Student: Which surface of the target does this binder cover?

Tutor: A mostly helical face of an arthropod ERAP1-like C-terminal domain-containing protein, where hydrophobic side chains lie among charged ones, along with some neighbouring loop residues. All structures and outcomes here are computed predictions, not measurements.

Student: This is the target sequence: MKRVLEFAMSDEVRSQDTVFVIISVAMTKVGRELAWNFLQENWQVLMERYQGGFLIARLVKSTTENFASEERAQELEAFFKEHPSPGTERTVQQSVETIRLNAEWLARDKDDIRAYLQSVCN

And this is the starting design, a 72-residue minibinder with three helices: SSSSRAALAARLRRKLRRYLRDIRRRRRRALRDSGSSEDERQRDRLLGLNAQMSEDLIDDVVDEVIAELASQ

Predicted structure:
């Protein structure tokens, strides 16, 4: 998946399609952390390329919102406080809120779901 | 066998998806019946909407249960 992300930044891929490739990696369980790390490592280039449009906000939302821990929520806040980008502040806030909701859902339901599934196996 | 485990995993995923729909519906009804605020109801709707997180959780729990059964 890292090679796919590097290819997405190359001249072989249209600027709009680059965002789509990164988002597609972020939608997978195994690619999610890779895509977030890639965004952080390449943030200057991505911001310069897409600033002032909806693509940078969509990129931020889609690479971050599917995490599910307080640690990740705090990591997101810290990164974008240090690397502010006009037009993404609300998107970052919404992603932090979504990550915290995901963490709450996981904490509430995981054990109940496991117990249910164990019961139907008997 | 790996074929037998795949069939079991598919069955467990289907049962779990149905269960998740059922508990989400029951919680939504209970929240309405309790006189909850609109903010509380909106939060509950948001908790159920992350389709990718739901599939990740389903996969994790199914794999854990199958591993437990295989160790017996």
């Amino acid at each position: 998946m890292k090679r796919v992300l590097e290819f997405a930044m190359s001249d072989e891929v249209r600027s709009q399609d680059t965002v789509f490739v990164i988002i597609s990696v972020a939608m997978t369980k195994v690619g999610r952390e890779l895509a977030w790390n890639f965004l952080q490592e390449n943030w200057q280039v991505l911001m310069e390329r897409y600033q002032g449009g909806f693509l940078i906000a969509r990129l931020v939302k889609s690479t971050t919102e599917n995490f599910a821990s307080e640690e990740r929520a705090q990591e997101l806040e810290a990164f974008f406080k240090e690397h502010p980008s006009p037009g993404t502040e609300r998107t970052v806030q919404q992603s932090v809120e979504t990550i915290r909701l995901n963490a709450e859902w996981l904490a509430r339901d995981k054990d109940d779901i496991r117990a249910y599934l164990q019961s139907v196996c008997n | 066998s790996s074929s037998s485990r795949a069939a079991l995993a598919a069955r467990l995923r289907r049962k779990l998806r149905r269960y998740l729909r059922d508990i989400r519906r029951r919680r939504r009804r209970a929240l309405r019946d309790s006189g909850s605020s609109e903010d509380e109801r909106q939060r509950d709707r948001l908790l159920g909407l992350n389709a990718q997180m739901s599939e990740d959780l389903i996969d994790d729990v199914v794999d854990e249960v199958i591993a437990e059964l295989a160790s017996q």

In binder helix 3, L57 rests against target W105, L106, K110 and I113, E64 forms salt bridges with target K110 and R114, and E68 hydrogen-bonds to target Q118. What does L57Q+E64K+E68R do?

Tutor: It is predicted to be very damaging, with no reliable placement of the binder. Plausibly, glutamine suits the hydrophobic patch poorly and lysine repels the former salt-bridge partners, but their effects cannot be separated.

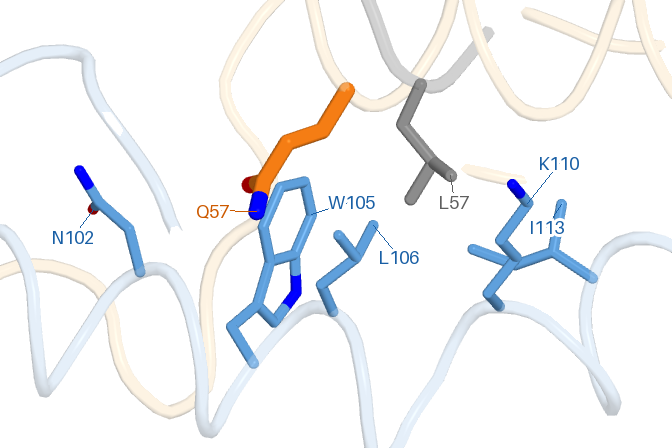
L57Q is laid onto the earlier pose, with the old side chain gray, the new one orange, and target N102, W105, L106, K110 and I113 blue. Each close-up shows one of several predicted models, with close polar atoms joined by dashes; the text follows the consensus of the predictions, so the two can differ.

Student: How about L16Q+L47I+D56E? Binder L16 touches target I113 and L117, L47 touches target L101 and W105, and D56 meets target K29 and pairs with R32.

Tutor: This is expected to hurt badly, and the binding position becomes uncertain. Making L16 polar may cost hydrophobic contact, though the two conservative mutations could contribute.

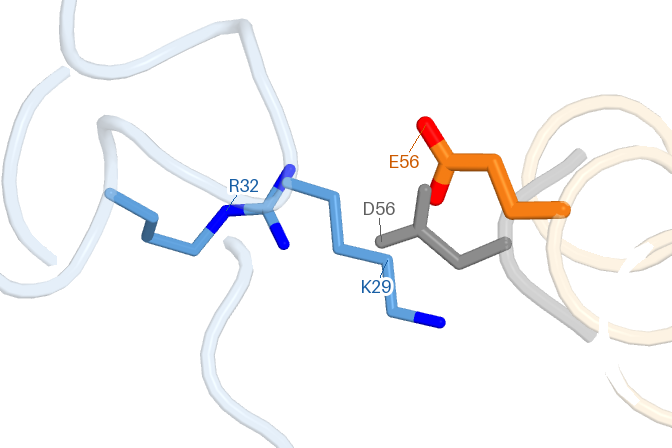
D56E is overlaid on the earlier pose beside target K29 and R32.

Student: Binder L12, in helix 1, lies against target L117 and C121. What happens with L12Y alone?

Tutor: The prediction is that it hurts, leaving no trustworthy arrangement. Tyrosine may be too bulky or polar for the space that leucine occupies.

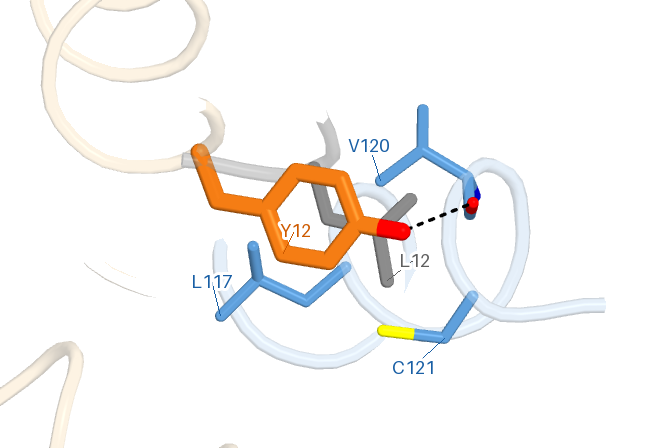
L12Y appears with target L117, V120 and C121.

Student: And L20R+R27V+D44Y? Binder L20 touches target I113, R27 lies against target R108 and forms a salt bridge with D109, and D44 grazes target R108.

Tutor: That variant is predicted to be severely damaging, with no dependable complex. Placing a charge beside I113 while removing a salt bridge is a possible cause. The starting design remains the best so far.

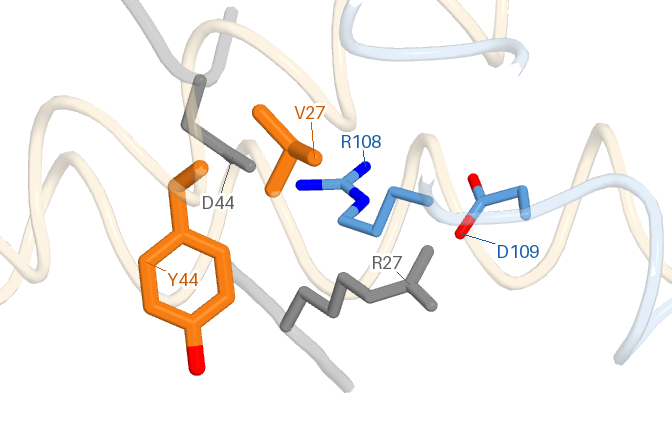
R27V and D44Y are laid onto the earlier pose near target R108 and D109.

Student: Binder I23, in helix 1, has no consistent target contact. What about I23F?

Tutor: It is expected to help, giving a new best design so far. F23 only brushes target D109 and D112, but binder L16 gains target Y116, L47 gains target E104, and D44 forms a salt bridge with target R108. The larger ring may act indirectly, adjusting how the helices sit.

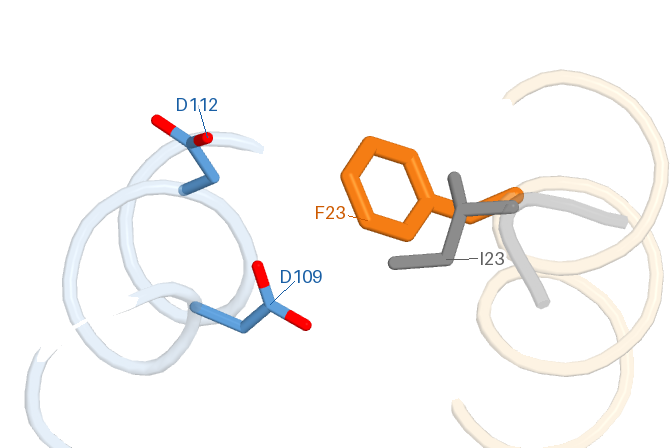
I23F is shown with target D109 and D112.

Student: With F23 kept, what does R27Y+D60E do? Binder R27 adjoins the like-charged target R108, and D60 pairs with target K29.

Tutor: Heavy damage is predicted, and the binder has no reliable position. Removing an apparent charge repulsion is not enough here, and either mutation could be responsible.

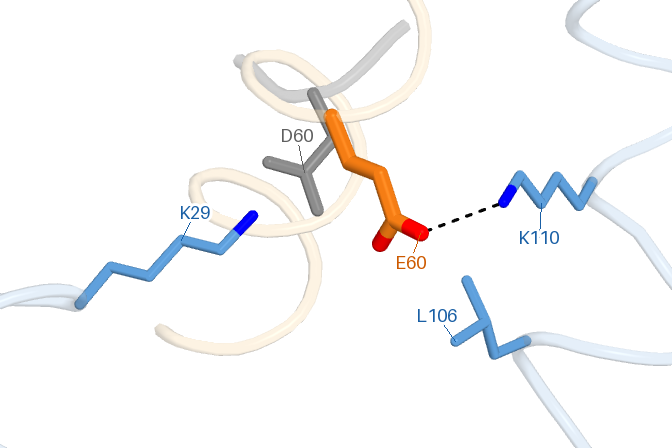
D60E appears beside target K29, L106 and K110.

Student: Consider Y19H+G48A+M53L. Binder Y19 contacts target Y116, G48 skims target W105, and M53 meets target A68, N102 and L106.

Tutor: Together they are expected to hurt greatly, leaving the docking unresolved. Histidine may offer Y116 less packing surface, or alanine may crowd W105.

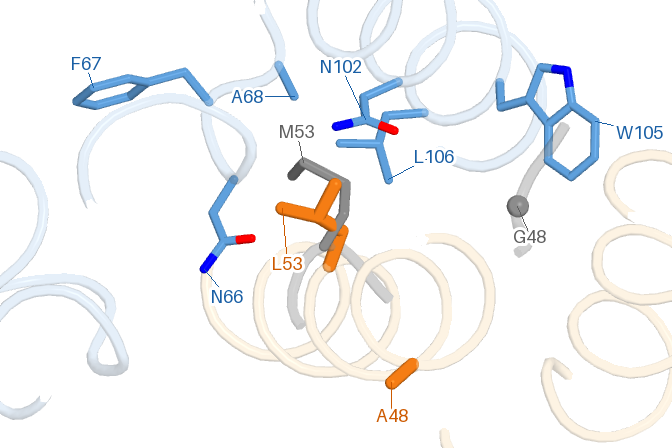
M53L and G48A are shown with target N66, A68, N102, W105 and L106.

Student: In binder helix 2, L47 touches target L101, E104, W105 and R108, while Q52 touches target M27 and N66 and hydrogen-bonds to the M27 backbone. How does L47V+Q52R fare?

Tutor: It is predicted to be damaging. V47 loses target L101, perhaps because valine is shorter. R52 keeps the backbone hydrogen bond but brings a positive charge near target R32. Either could explain the decline.

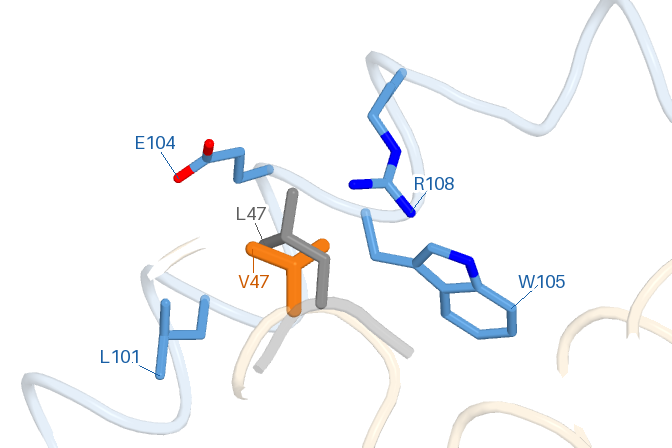
L47V sits among target L101, E104, W105 and R108.

Student: What about L16Q+L47A? Binder L47 has those same partners, and L16 now touches target I113 and Y116.

Tutor: The predicted damage is large, with no credible placement. Both mutations take away leucine surface, which probably matters on this hydrophobic face, although neither is isolated.

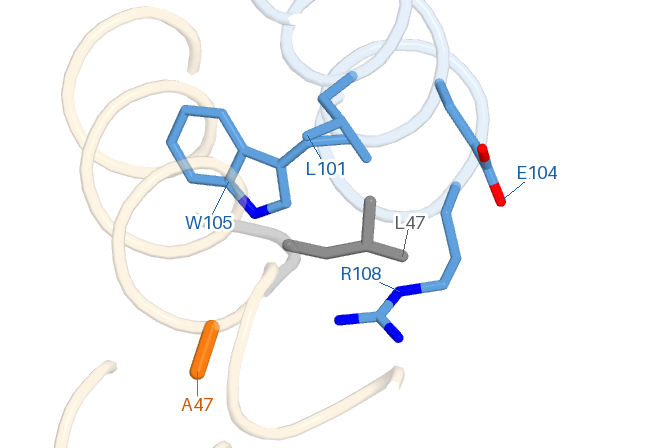
L47A is overlaid on the earlier pose with target L101, E104, W105 and R108.

Student: And R45H+V61L? Binder R45 has no stable target contact, while V61, in helix 3, meets target I113, R114 and L117.

Tutor: This pair is predicted to be advantageous, and both mutations carry forward. H45 still has no stable partner, whereas L61 reaches target L106, K110 and I113. Helix 1 also gains contacts, including binder L12 with target V120 and binder L20 with target W105, though some others disappear. The longer leucine probably fills the hydrophobic patch better, but a contribution from H45 cannot be excluded.

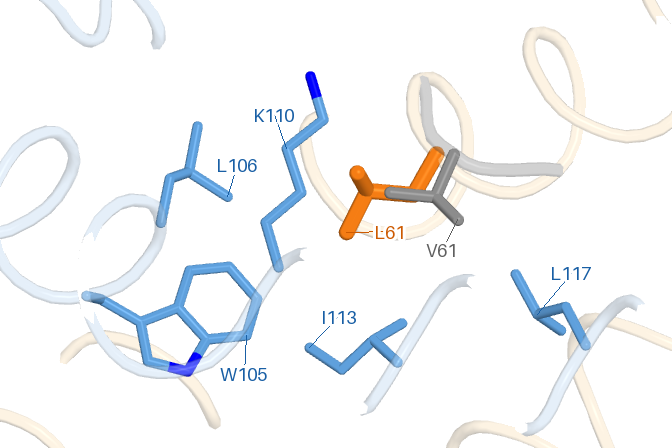
V61L is shown with target W105, L106, K110, I113 and L117, with the old binder laid onto the new pose.

Student: From there, what does Y19M+N50Y+D56E do? Binder Y19 touches target Y116. N50 touches target L101 and hydrogen-bonds to N102, and D56 touches target M27 and hydrogen-bonds to N66.

Tutor: It is expected to hurt severely, and no clear binding mode emerges. Losing the aromatic ring at 19, or replacing a compact hydrogen-bonding group with a bulky one at 50, might be the reason.

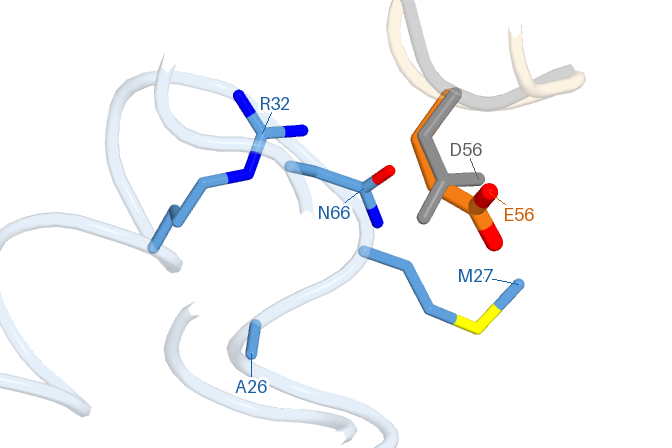
D56E appears with target A26, M27, R32 and N66.

Student: How about L16F+R27H+D60I? Binder L16 lies against target I113 and L117, R27 adjoins target R108, and D60 now pairs with target R32.

Tutor: This is predicted to be highly damaging, with the complex left uncertain. Isoleucine cannot keep the salt bridge, and phenylalanine may crowd the leucine site, but the blame cannot be divided.

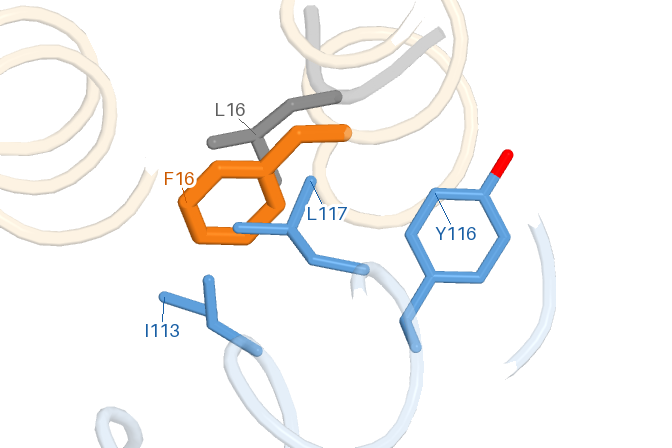
L16F is laid onto the earlier pose beside target I113, Y116 and L117.

Student: Take M53L+D56E+V65Q. Binder M53 now lacks a steady partner, D56 meets target M27 and N66, and V65 touches target L117.

Tutor: The combination is expected to help and becomes the best design so far. L53 makes no steady contact, and E56 stays against target M27 and N66 without the earlier hydrogen bond. Q65 keeps target L117 and adds Q118 and C121, while binder V62 loses target L117. Glutamine's reach may suit this partly polar edge, though no mutation earns sole credit. M53L and D56E also occur in damaging variants, so a poor combination does not condemn each member.

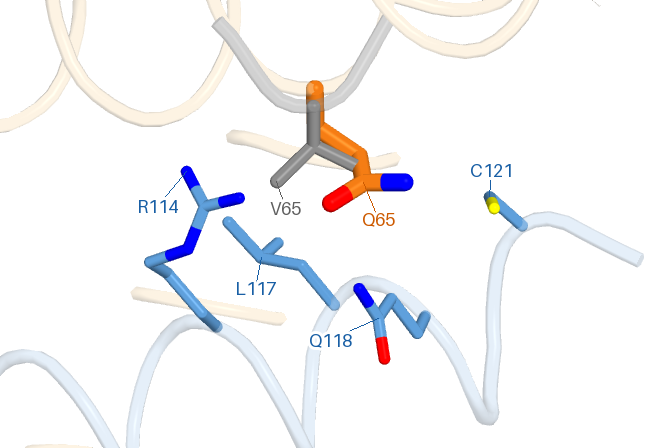
V65Q is shown with target R114, L117, Q118 and C121.

Student: Binder R11, in helix 1, hydrogen-bonds to the backbone of target V120. What does R11W do?

Tutor: It is predicted to be tolerated, with about the same result, and is not carried forward. W11 lies against target V120, but binder L12 and K15 lose that contact, and L12 also loses target L117. The new packing may simply offset the losses.

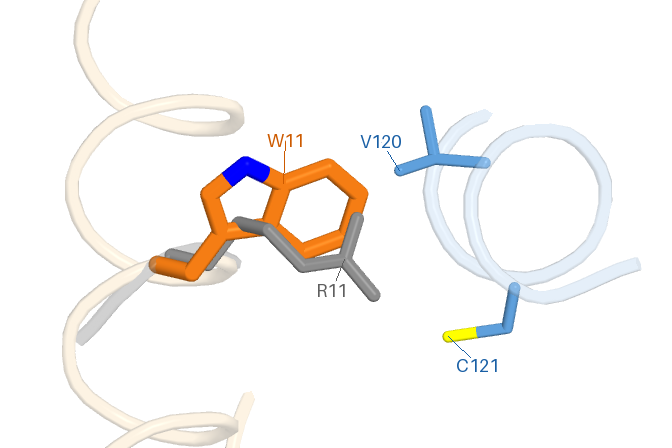
R11W appears beside target V120 and C121.

Student: And S54L, in a binder loop where serine only grazes target N66?

Tutor: That is expected to hurt. L54 merely brushes target W105, and the binder shifts. Despite some new contacts, binder L20 loses target W105, K15 loses target Y116, and R11 loses its hydrogen bond. Leucine seems to disturb the seating while adding little itself.

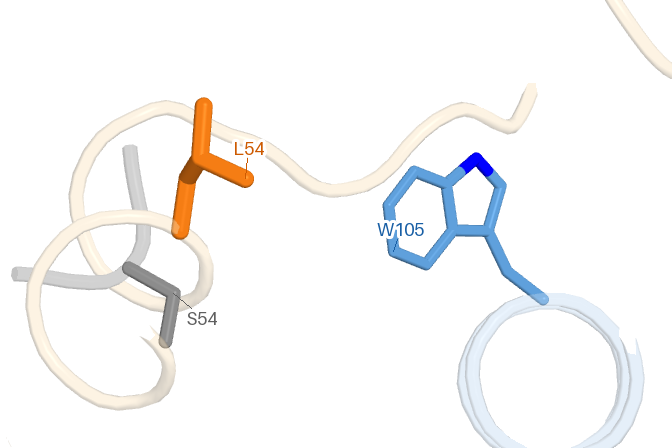
S54L is shown near target W105, with the old binder laid onto the new pose.

Student: What about R27Y+L49I+Q52R? Binder R27 still adjoins target R108, while L49 and Q52 have no lasting contacts.

Tutor: The variant is predicted to be very damaging. In a shifted pose, Y27 skims target L101, I49 meets target E65, and R52 touches target M27 and hydrogen-bonds to N66. Binder R11, L12 and K15 all lose target V120, suggesting that the new helix 2 contacts come at the expense of helix 1.

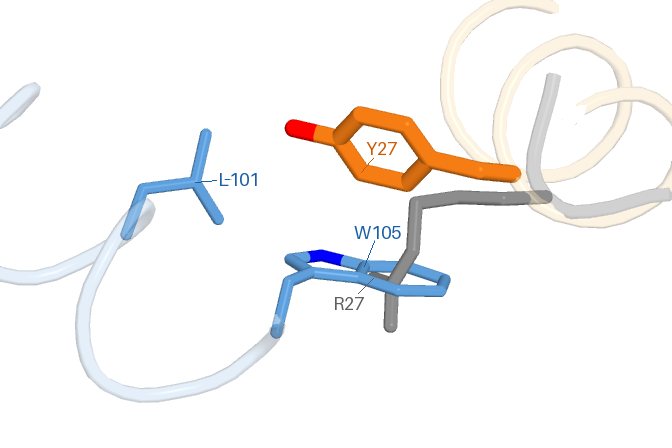
R27Y appears with target L101 and W105, with the old binder laid onto the new pose.

Student: How does K15L+R27Y+L69V fare? Binder K15 touches target Y116 and V120, R27 touches target R108, and L69 touches target C121.

Tutor: It is expected to hurt a great deal. The binder moves, L15 keeps only target V120, and neither Y27 nor V69 holds a steady contact. Shorter side chains at 15 and 69 may fail to reach, and losing R27 may also matter.

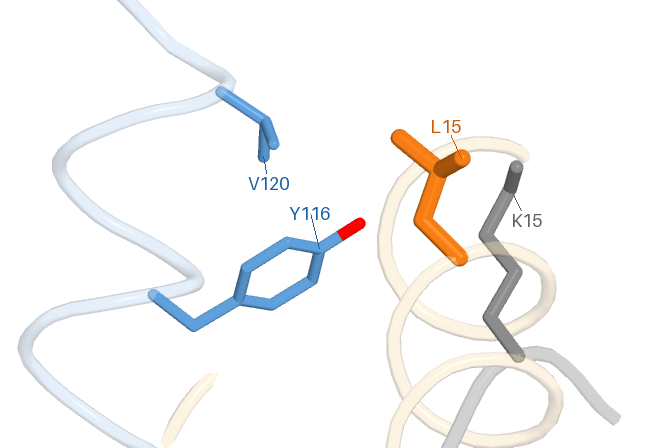
K15L is shown beside target Y116 and V120.

Student: Which design is best overall?

Tutor: The one carrying I23F+R45H+M53L+D56E+V61L+V65Q. It is predicted to be far better than the start, with a confidently modelled interface. Its sequence is: SSSSRAALAARLRRKLRRYLRDFRRRRRRALRDSGSSEDERQRDHLLGLNAQLSEELIDDLVDEQIAELASQ

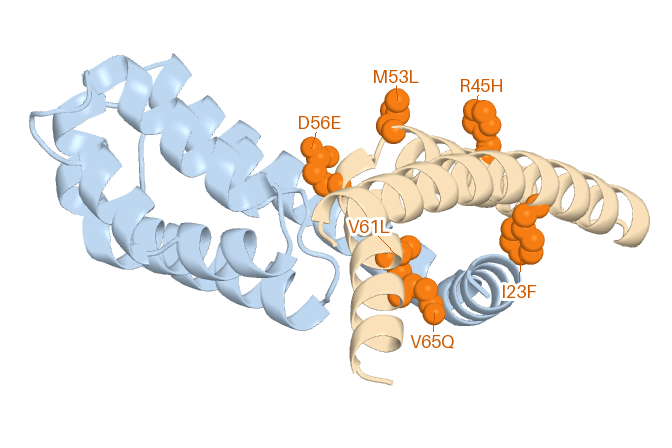
The whole final complex shows the target in pale blue, the binder in pale orange, and the side chains that differ from the start as orange spheres.

Student: So what does this target want from a binder?

Tutor: The predictions favor hydrophobic coverage of target L101, W105, I113, L117 and C121, supplied by binder leucines at 12, 16, 20, 47, 57, 61 and 69. They favor an aromatic ring at binder position 23, and the best design keeps Y19 against target Y116, with R11 and K15 reaching target V120.

Around that core, the favored design uses matched polar groups. Binder N50 hydrogen-bonds to target N102, and the long Q65 reaches target Q118. Binder R43 pairs with target E104, while the acidic D44, D60 and E64 meet target R108, R32, and both K29 and K110, respectively.

The predictions argue against tyrosine at binder position 12 and leucine at 54. They also disfavor variants that shorten the core leucines, make them polar, or remove acidic partners from helix 3. Every variant replacing binder R27 fares much worse, despite its like-charged neighbour. Those broader warnings all rest on combined mutations, so they are less certain for any single position.